# Shaping a minibinder for a SocA-like Panacea domain protein

The target was an antitoxin SocA-like Panacea domain-containing protein from Terriglobia.

Target sequence: MEQMIVDDLIPAIVTWIEEQGSCATKTKLLKLLYLFDVEYYRQHRSTFTGFGWKFLHLGPWAAEYDPALSSLLARGVLFEQRSSSPEYDTAFLRPVEHSDAGCLFGNVKDECVLLGVLKRWGTRTTGEILNYVYFQTEPMEAGIRNEPLDFSLIAPARPVVYSRSSSGKSPAEIRKLRAKFERQQAEKKGNQPRPFKFTRPKYDEEYFEAMGKIETA

Starting binder sequence: NVDFDDLSSEEAIDQAAFNMAINAGQLSEEEYLDQLEDLLELVLDNDEPLDDEVTDIIFRFFDVFDDYEDQ

The two are predicted to dock like this:
């Protein structure tokens, strides 16, 4: 069985979402992969996943996704958790072991591309993500239903300029600001609890009832 | 008027950090230094704690800054 490039990416995304106290549905995960490929393409002129993205019923879709997800489920890397409540008959993807996205890339900038996508979208509702993906991403703007999406329409990344007024834009000024920032963080670190060690919670009937009530969050 | 609501300080910081992280490979050194200074000023004007992930992003920006100084 051939190892797919997403075999480490998908568990890292699902781990991140769980660590934020949010839920990963199959649809949400697919759209986050699409958004990462969009932003990765903006930097590299190639997608990270290599998926053949197509314009299907709910926007971007890839035939490679279901087999990749099924493989991760079959190998025990992920598991599905379902609420037994009729009100909340929803399946959530969860990792068997938490994994860190930081080990996936050979450079800080690509790691930050993924983290930027996750911070912006990873805890949003499926509906919010679907609306953005469908209406506000370049491949979808010229997309033809049931045809491949054209990522070459993605413009290169543009710097976002936050003007605060004229300033001294010199390394000396940056070193001063950095020193203040580092002092501020050292004071915060001294007041922080001990480094978090994640242990897998034992889930019981009370936990499953609570998760069913959170599904719309 | 409603469409131009100011972002909270936390939202503005998050958006600036995300955009810089996403676009970092396309910035010239001058653009990078300009954005890093602006981000640090924005962060330091806000005394509230940052999320650990945003803090980590900013420390990674320092790694790139250090590379520029070592040239």
């Amino acid at each position: 069985m051939e190892q797919m490039i997403v075999d480490d990416l998908i568990p890292a995304i699902v781990t991140w979402i769980e660590e934020q106290g949010s839920c990963a549905t199959k649809t949400k995960l697919l759209k986050l992969l699409y958004l990462f490929d969009v932003e990765y393409y903006r930097q590299h002129r190639s997608t990270f996943t290599g998926f053949g993205w197509k314009f299907l019923h709910l926007g971007p879709w890839a035939a490679e996704y279901d087999p990749a997800l099924s493989s991760l489920l079959a190998r025990g890397v992920l598991f599905e958790q379902r609420s037994s409540s009729p009100e909340y008959d929803t399946a959530f993807l969860r990792p068997v072991e938490h994994s860190d996205a930081g080990c996936l890339f050979g450079n800080v900038k690509d790691e930050c591309v993924l983290l930027g996508v996750l911070k912006r979208w990873g805890t949003r509702t499926t509906g919010e993500i679907l609306n953005y993906v469908y209406f506000q991403t370049e491949p979808m703007e010229a997309g033809i239903r049931n045809e491949p999406l054209d990522f070459s329409l993605i413009a290169p990344a543009r710097p976002v300029v936050y003007s605060r007024s004229s300033s001294g834009k010199s390394p000396a000024e940056i070193r001063k600001l950095r020193a203040k920032f580092e002092r501020q963080q050292a004071e915060k670190k001294g007041n922080q609890p001990r480094p978090f060690k994640f242990t897998r919670p034992k889930y019981d009937e009370e936990y499953f009832e609570a998760m069913g009530k959170i599904e719309t969050a | 008027n409603v469409d131009f609501d100011d972002l909270s300080s936390e939202e503005a910081i998050d958006q600036a950090a995300f955009n810089m992280a996403i676009n970092a490979g396309q910035l010239s050194e001058e653009e990078y230094l300009d954005q890093l200074e602006d981000l640090l000023e924005l962060v330091l004007d806000n005394d509230e704690p940052l999320d650990d992930e945003v803090t980590d992003i900013i420390f990674r920006f320092f790694d790139v800054f250090d590379d520029y100084e070592d040239q």

Every structure and outcome here was computationally predicted, and no binding was measured.

## 1. D38→S and D66→P

The first variant removed two of the binder's acidic side chains. D38, in helix 2, had only grazed target Y162 and R164, whereas D66, in helix 3, had formed a salt bridge with target R178.

The modelled interface was about as good as before, so the starting sequence remained the working design. S38 still brushed R164, P66 made no lasting contact, and the binder shifted, bringing its F59 against R178. This repacking may have offset the lost salt bridge.

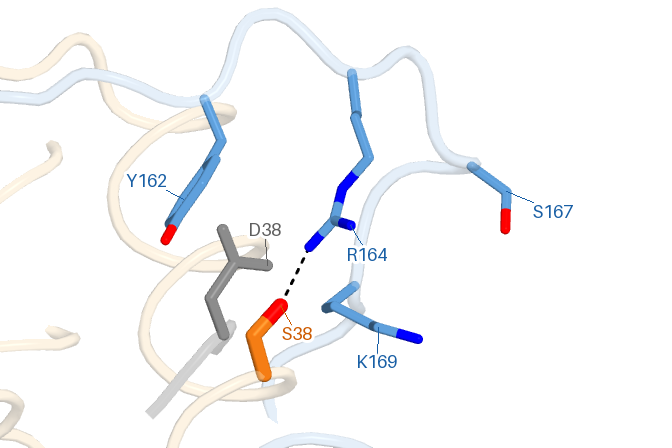
D38→S, with the old side chain in gray, the new one in orange, and target Y162, R164, S167 and K169 in blue. These views use one predicted model apiece and draw its polar contacts as dashes; the text goes by what most predictions agree on, which may be fewer bonds.

## 2. L44→D

Binder L44, in helix 2, had rested against target L177, K180 and F181 before it became aspartate.

The modelled interface held roughly level, and the change was not kept. D44 lost contact with F181 but stayed against L177 and K180, forming a salt bridge with the lysine. The new charge pair probably made up for the lost hydrophobic packing.

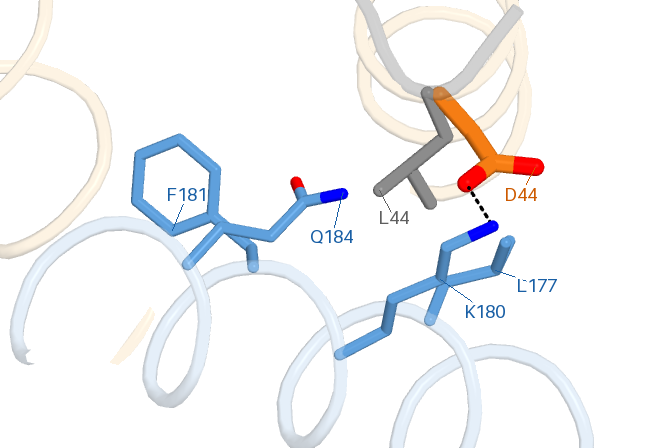
L44→D beside target L177, K180, F181 and Q184.

## 3. I22→K

Lysine replaced I22 in the binder's helix 1, where the isoleucine had lightly touched target Q43 and V113.

The modelled interface deteriorated, and I22 stayed. The binder could no longer be placed reliably, so the new contacts were unknown. A long, charged side chain may have been a poor match for the nonpolar V113.

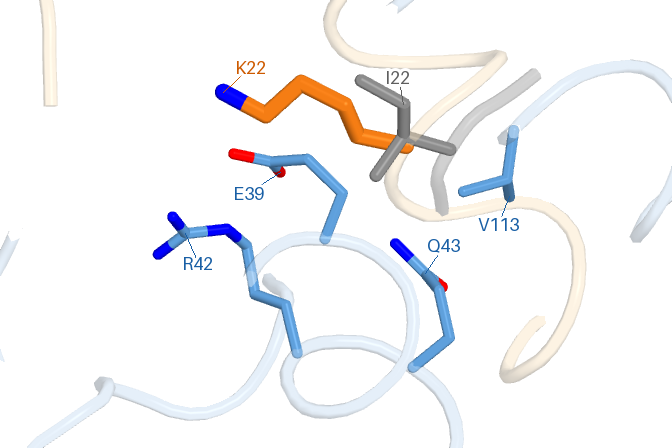
I22→K with target E39, R42, Q43 and V113.

## 4. D34→A

In helix 2, binder D34 had lain against target K169. This variant trimmed it to alanine.

The change was dropped because the modelled interface deteriorated, leaving no dependable binding geometry. Although D34 had made no salt bridge, its negative charge may have suited the neighboring lysine.

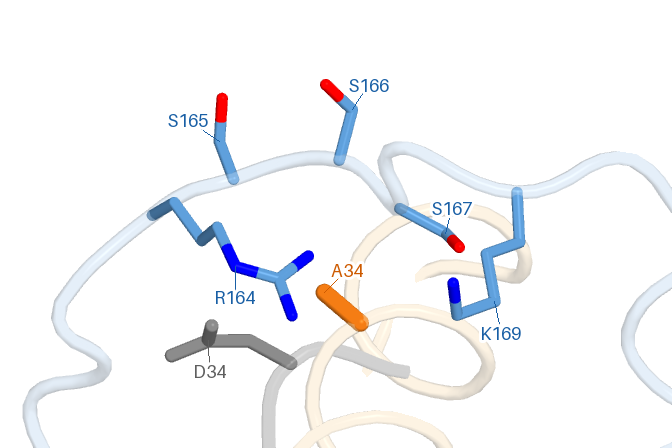
D34→A near target R164, S165, S166, S167 and K169.

## 5. A21→M and Q35→W

Two binder side chains grew larger. A21, in helix 1, had sat against target C112, and Q35, in helix 2, had hydrogen-bonded to the backbone of target V160.

Together they made the modelled interface deteriorate, and neither was retained. The binder's position became uncertain. Methionine may have crowded a tight spot, or tryptophan may have disrupted the hydrogen bond, but the effects could not be separated.

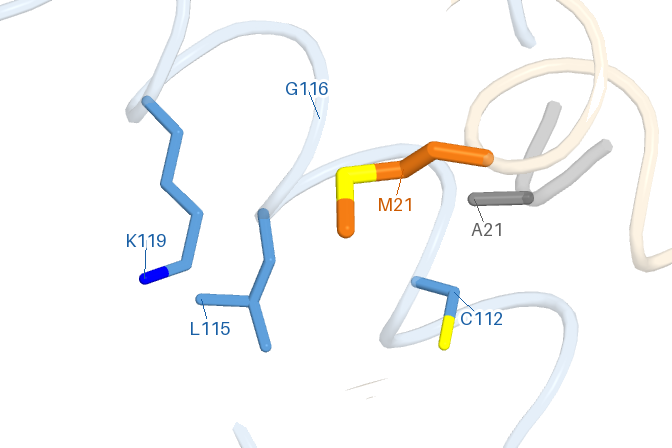
A21→M alongside target C112, L115, G116 and K119.

## 6. L36→V and L42→Q

Both changes fell in the binder's helix 2. L36 had packed against target I174, while L42 had no consistent contact with the target.

The modelled interface deteriorated, so both leucines remained. No convincing arrangement of the complex emerged. Valine branches close to the backbone and favors helices less than leucine, which might have disturbed the fit at I174, though L42→Q could also have contributed.

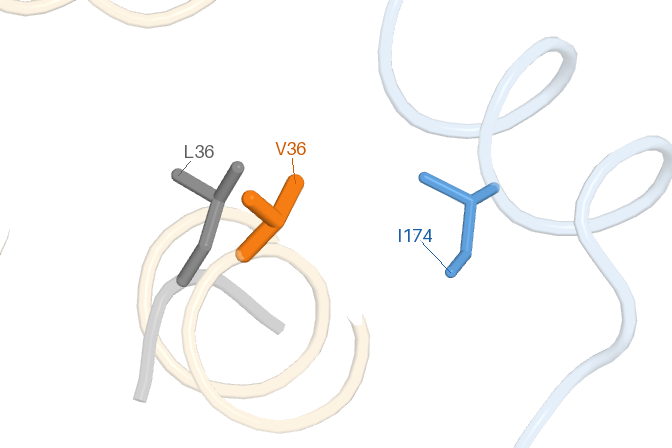
L36→V next to target I174.

## 7. L27→Y and Q35→L

Binder L27, in the loop after helix 1, had leaned on target P159 and became tyrosine. Binder Q35, the hydrogen-bond partner of the target's V160 backbone, became leucine.

This pair was discarded after the modelled interface deteriorated, with the docking left unresolved. Leucine's side chain cannot hydrogen-bond, and losing glutamine's bond would fit both variants at position 35. Each, however, carried a second change.

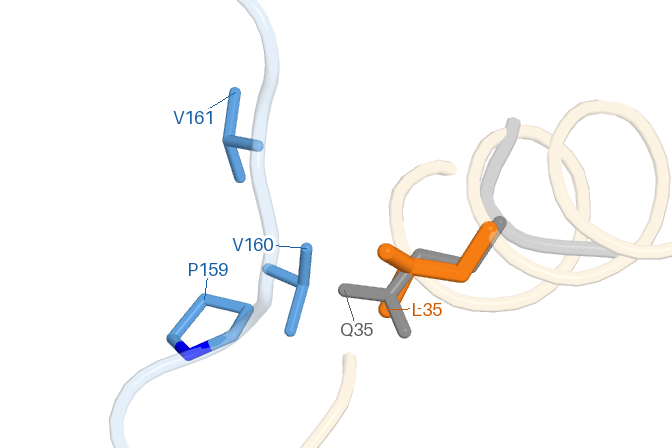
Q35→L by target P159, V160 and V161.

## 8. L36→I and E37→D

These were conservative changes in the binder's helix 2. L36 had contacted target I174, and E37 had lain against target K169 and L177, near the similarly charged E173.

The modelled interface deteriorated, and the working design stood. The prediction gave no trustworthy placement. Isoleucine shares valine's branching, so both variants at position 36 were consistent with a preference for leucine's shape. The shorter aspartate, also less suited to a helix, could equally have been responsible.

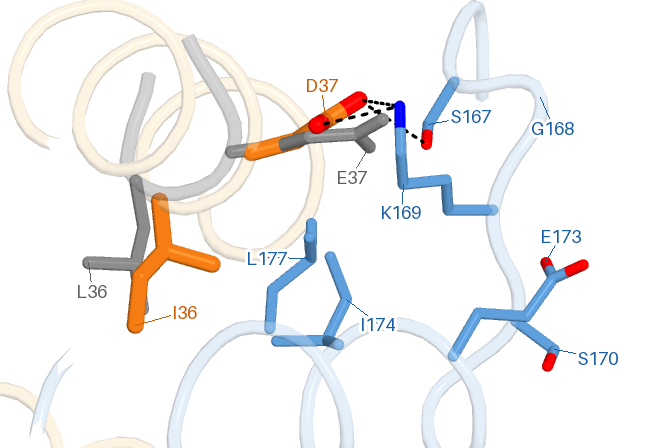
L36→I and E37→D among target K169, E173, I174 and L177.

## 9. E53→S

Binder E53, early in helix 3, had packed against target W16 and hydrogen-bonded to it. Serine took its place.

The modelled interface improved greatly, and this variant became the working design. S53 only skimmed target W16, Q20 and K119, but packing appeared elsewhere: binder Q26 met target Q43, binder R60 met target L115, and binder F61 met target C112. Binder F18 lost its contact with K119.

A small, neutral residue probably let the surrounding surfaces settle together. A side chain can make a hydrogen bond and still be worth replacing.

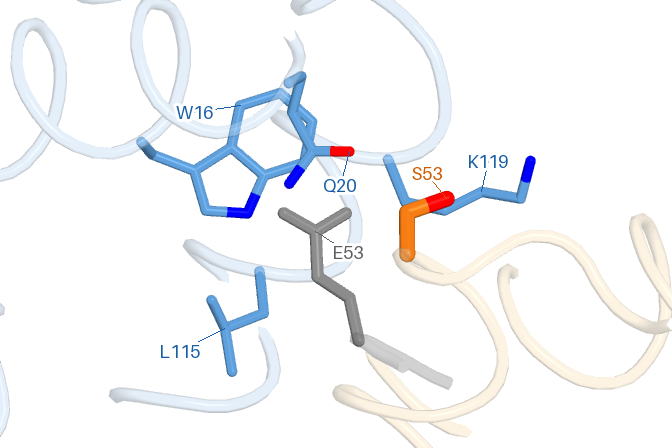
E53→S with target W16, Q20, L115 and K119.

## 10. F65→Y

This change added a hydroxyl to binder F65, a helix 3 residue nestled against target P171, I174 and R175.

The modelled interface deteriorated sharply, and phenylalanine was retained. Y65 still touched I174 and R175 but lost P171, while binder L36 came away from I174. The site probably accommodated a plain aromatic ring better than one with a polar tip, which needs extra room and a hydrogen-bond partner.

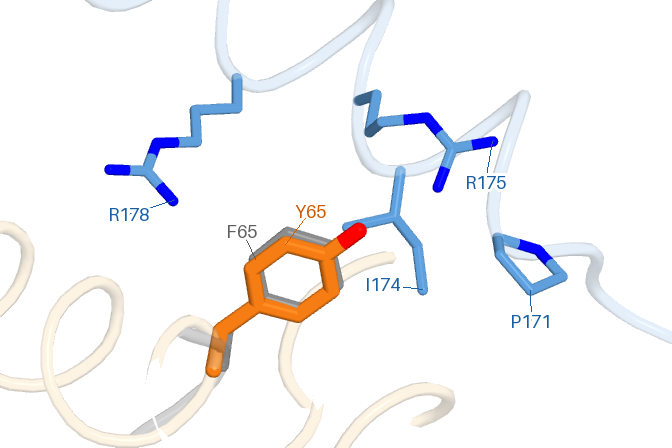
F65→Y amid target P171, I174, R175 and R178.

## 11. F61→I

Isoleucine replaced binder F61, the helix 3 residue that had come to rest on target C112.

The modelled interface deteriorated, so the change was set aside. I61 scarcely reached C112, and binder Q26 and D34 lost their packing against target Q43 and K169, respectively. Gains elsewhere, including a hydrogen bond from binder E37 to target S167, apparently did not compensate for the ring's reach.

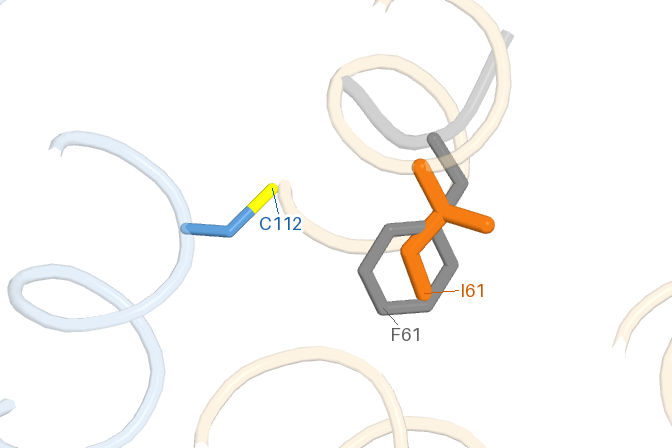
F61→I beside target C112.

## 12. Q26→R and D63→Q

Binder Q26, at the end of helix 1, had contacted target Q43 and A157, with a hydrogen bond to Q43. Binder D63, in helix 3, had only brushed target V108.

With this pair the modelled interface improved, and both changes joined E53→S in the working design. R26 lay along target R42, Q43 and A157, despite sharing R42's positive charge, and Q63 packed against V108. Binder I22 also gained packing with target G116 and V117, and the backbone of binder G25 hydrogen-bonded to Q43, although binder Q35 lost contact with target Y162.

Broader packing plausibly outweighed the repulsion, but neither change could be credited alone.

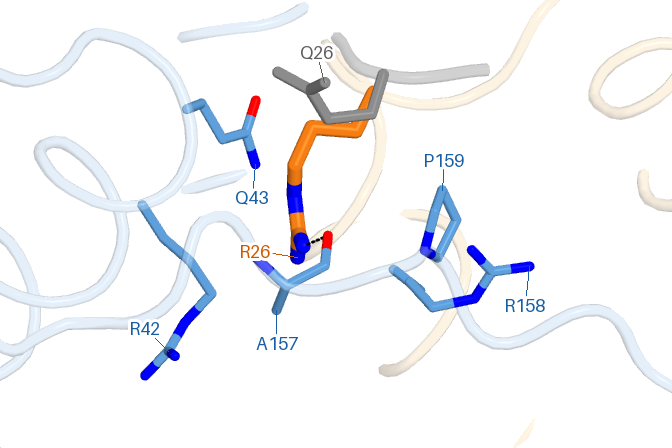
Q26→R with target R42, Q43, A157, R158 and P159.

## 13. F61→L and E69→R

In the binder's helix 3, F61 had covered target C112, and E69 had formed a salt bridge with target R175. This variant removed the ring and reversed the charge.

The modelled interface deteriorated, and neither change was carried forward. L61 hardly touched C112, echoing isoleucine. R69 reached target P171 but put a positive charge near R175, and binder Y68 lost a hydrogen bond to target K109. Poorer packing, charge repulsion or both could have explained the result.

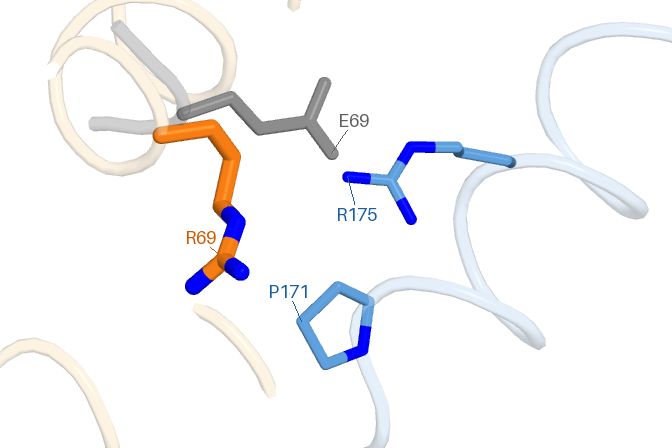
E69→R near target P171 and R175.

## 14. F18→I

In the working design, F18 of helix 1 lay against target G116 and R120. It was exchanged for isoleucine.

The modelled interface improved, and the working design took up the change. I18 packed against target K119 and R120. Target R158 gained a salt bridge with binder E31 and a hydrogen bond with the backbone of binder R26, while binder D14 lost its packing and salt bridge with K119. The smaller hydrophobic side chain may have allowed helix 1 to sit more favorably.

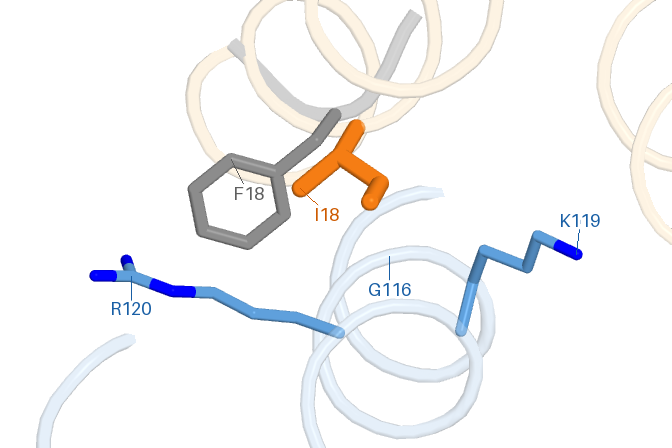
F18→I alongside target G116, K119 and R120.

## 15. A21→S and E37→L

Binder A21, in helix 1, had touched target C112 and shared a backbone-to-backbone hydrogen bond with target V113. Binder E37, in helix 2, had sat near the negative charge of target E173.

The modelled interface deteriorated severely, and both changes were rejected. With no reliable placement, there were no contacts to explain why. Serine may have been too polar for the alanine's site, or the glutamate may have been useful despite its acidic neighbor.

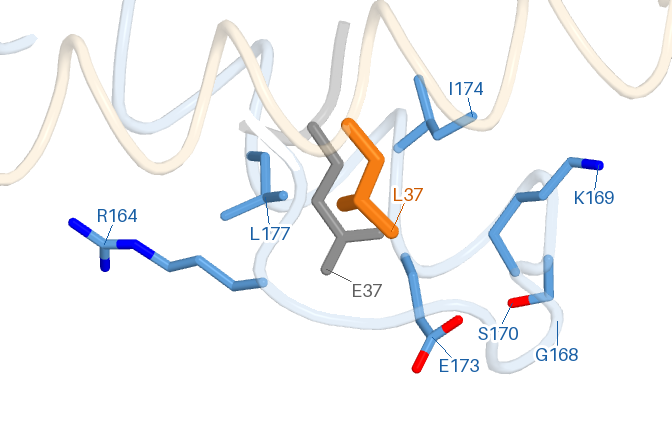
E37→L among target K169, E173, I174 and L177.

## What the predictions favor

The best design combined F18→I, Q26→R, E53→S and D63→Q. Its interface was confidently predicted and greatly improved over that of the starting binder.

Final binder sequence: NVDFDDLSSEEAIDQAAINMAINAGRLSEEEYLDQLEDLLELVLDNDEPLDDSVTDIIFRFFQVFDDYEDQ

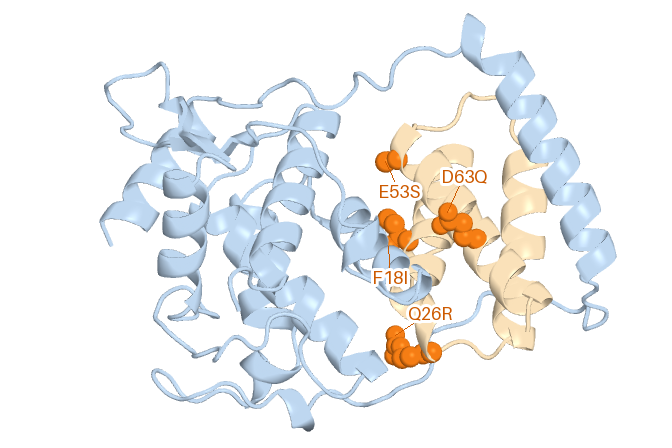
The final complex, with the target in pale blue, the binder in pale orange and the changed side chains as orange spheres.

The predictions favor a binder with a hydrophobic face against the target helix bearing I174, L177 and F181. Binder L33, L36, L40, V43, L44, L50, I58, F59, F62 and F65 supplied it, though position 44 tolerated aspartate. Around target V108, C112, L115 and G116, binder A21, I22, I57, F61 and V64 formed another nonpolar patch. Salt bridges linked binder E31, D51, R60, D66 and E69 to target R158, K119, E111, R178 and R175, respectively.

Single changes gave the clearest preferences on the binder: a small, neutral serine at 53, which finally hydrogen-bonded to target K119, a compact hydrophobic isoleucine at 18, and phenylalanine at both 61 and 65. Arginine at 26 and glutamine at 63 were favored as a pair.

The predictions argue against a ring hydroxyl at binder position 65, a smaller aliphatic residue at 61, lysine at 22 and alanine at 34. More tentatively, because these positions were only changed alongside others, they favor keeping binder A21, L27, Q35, L36, E37 and E69.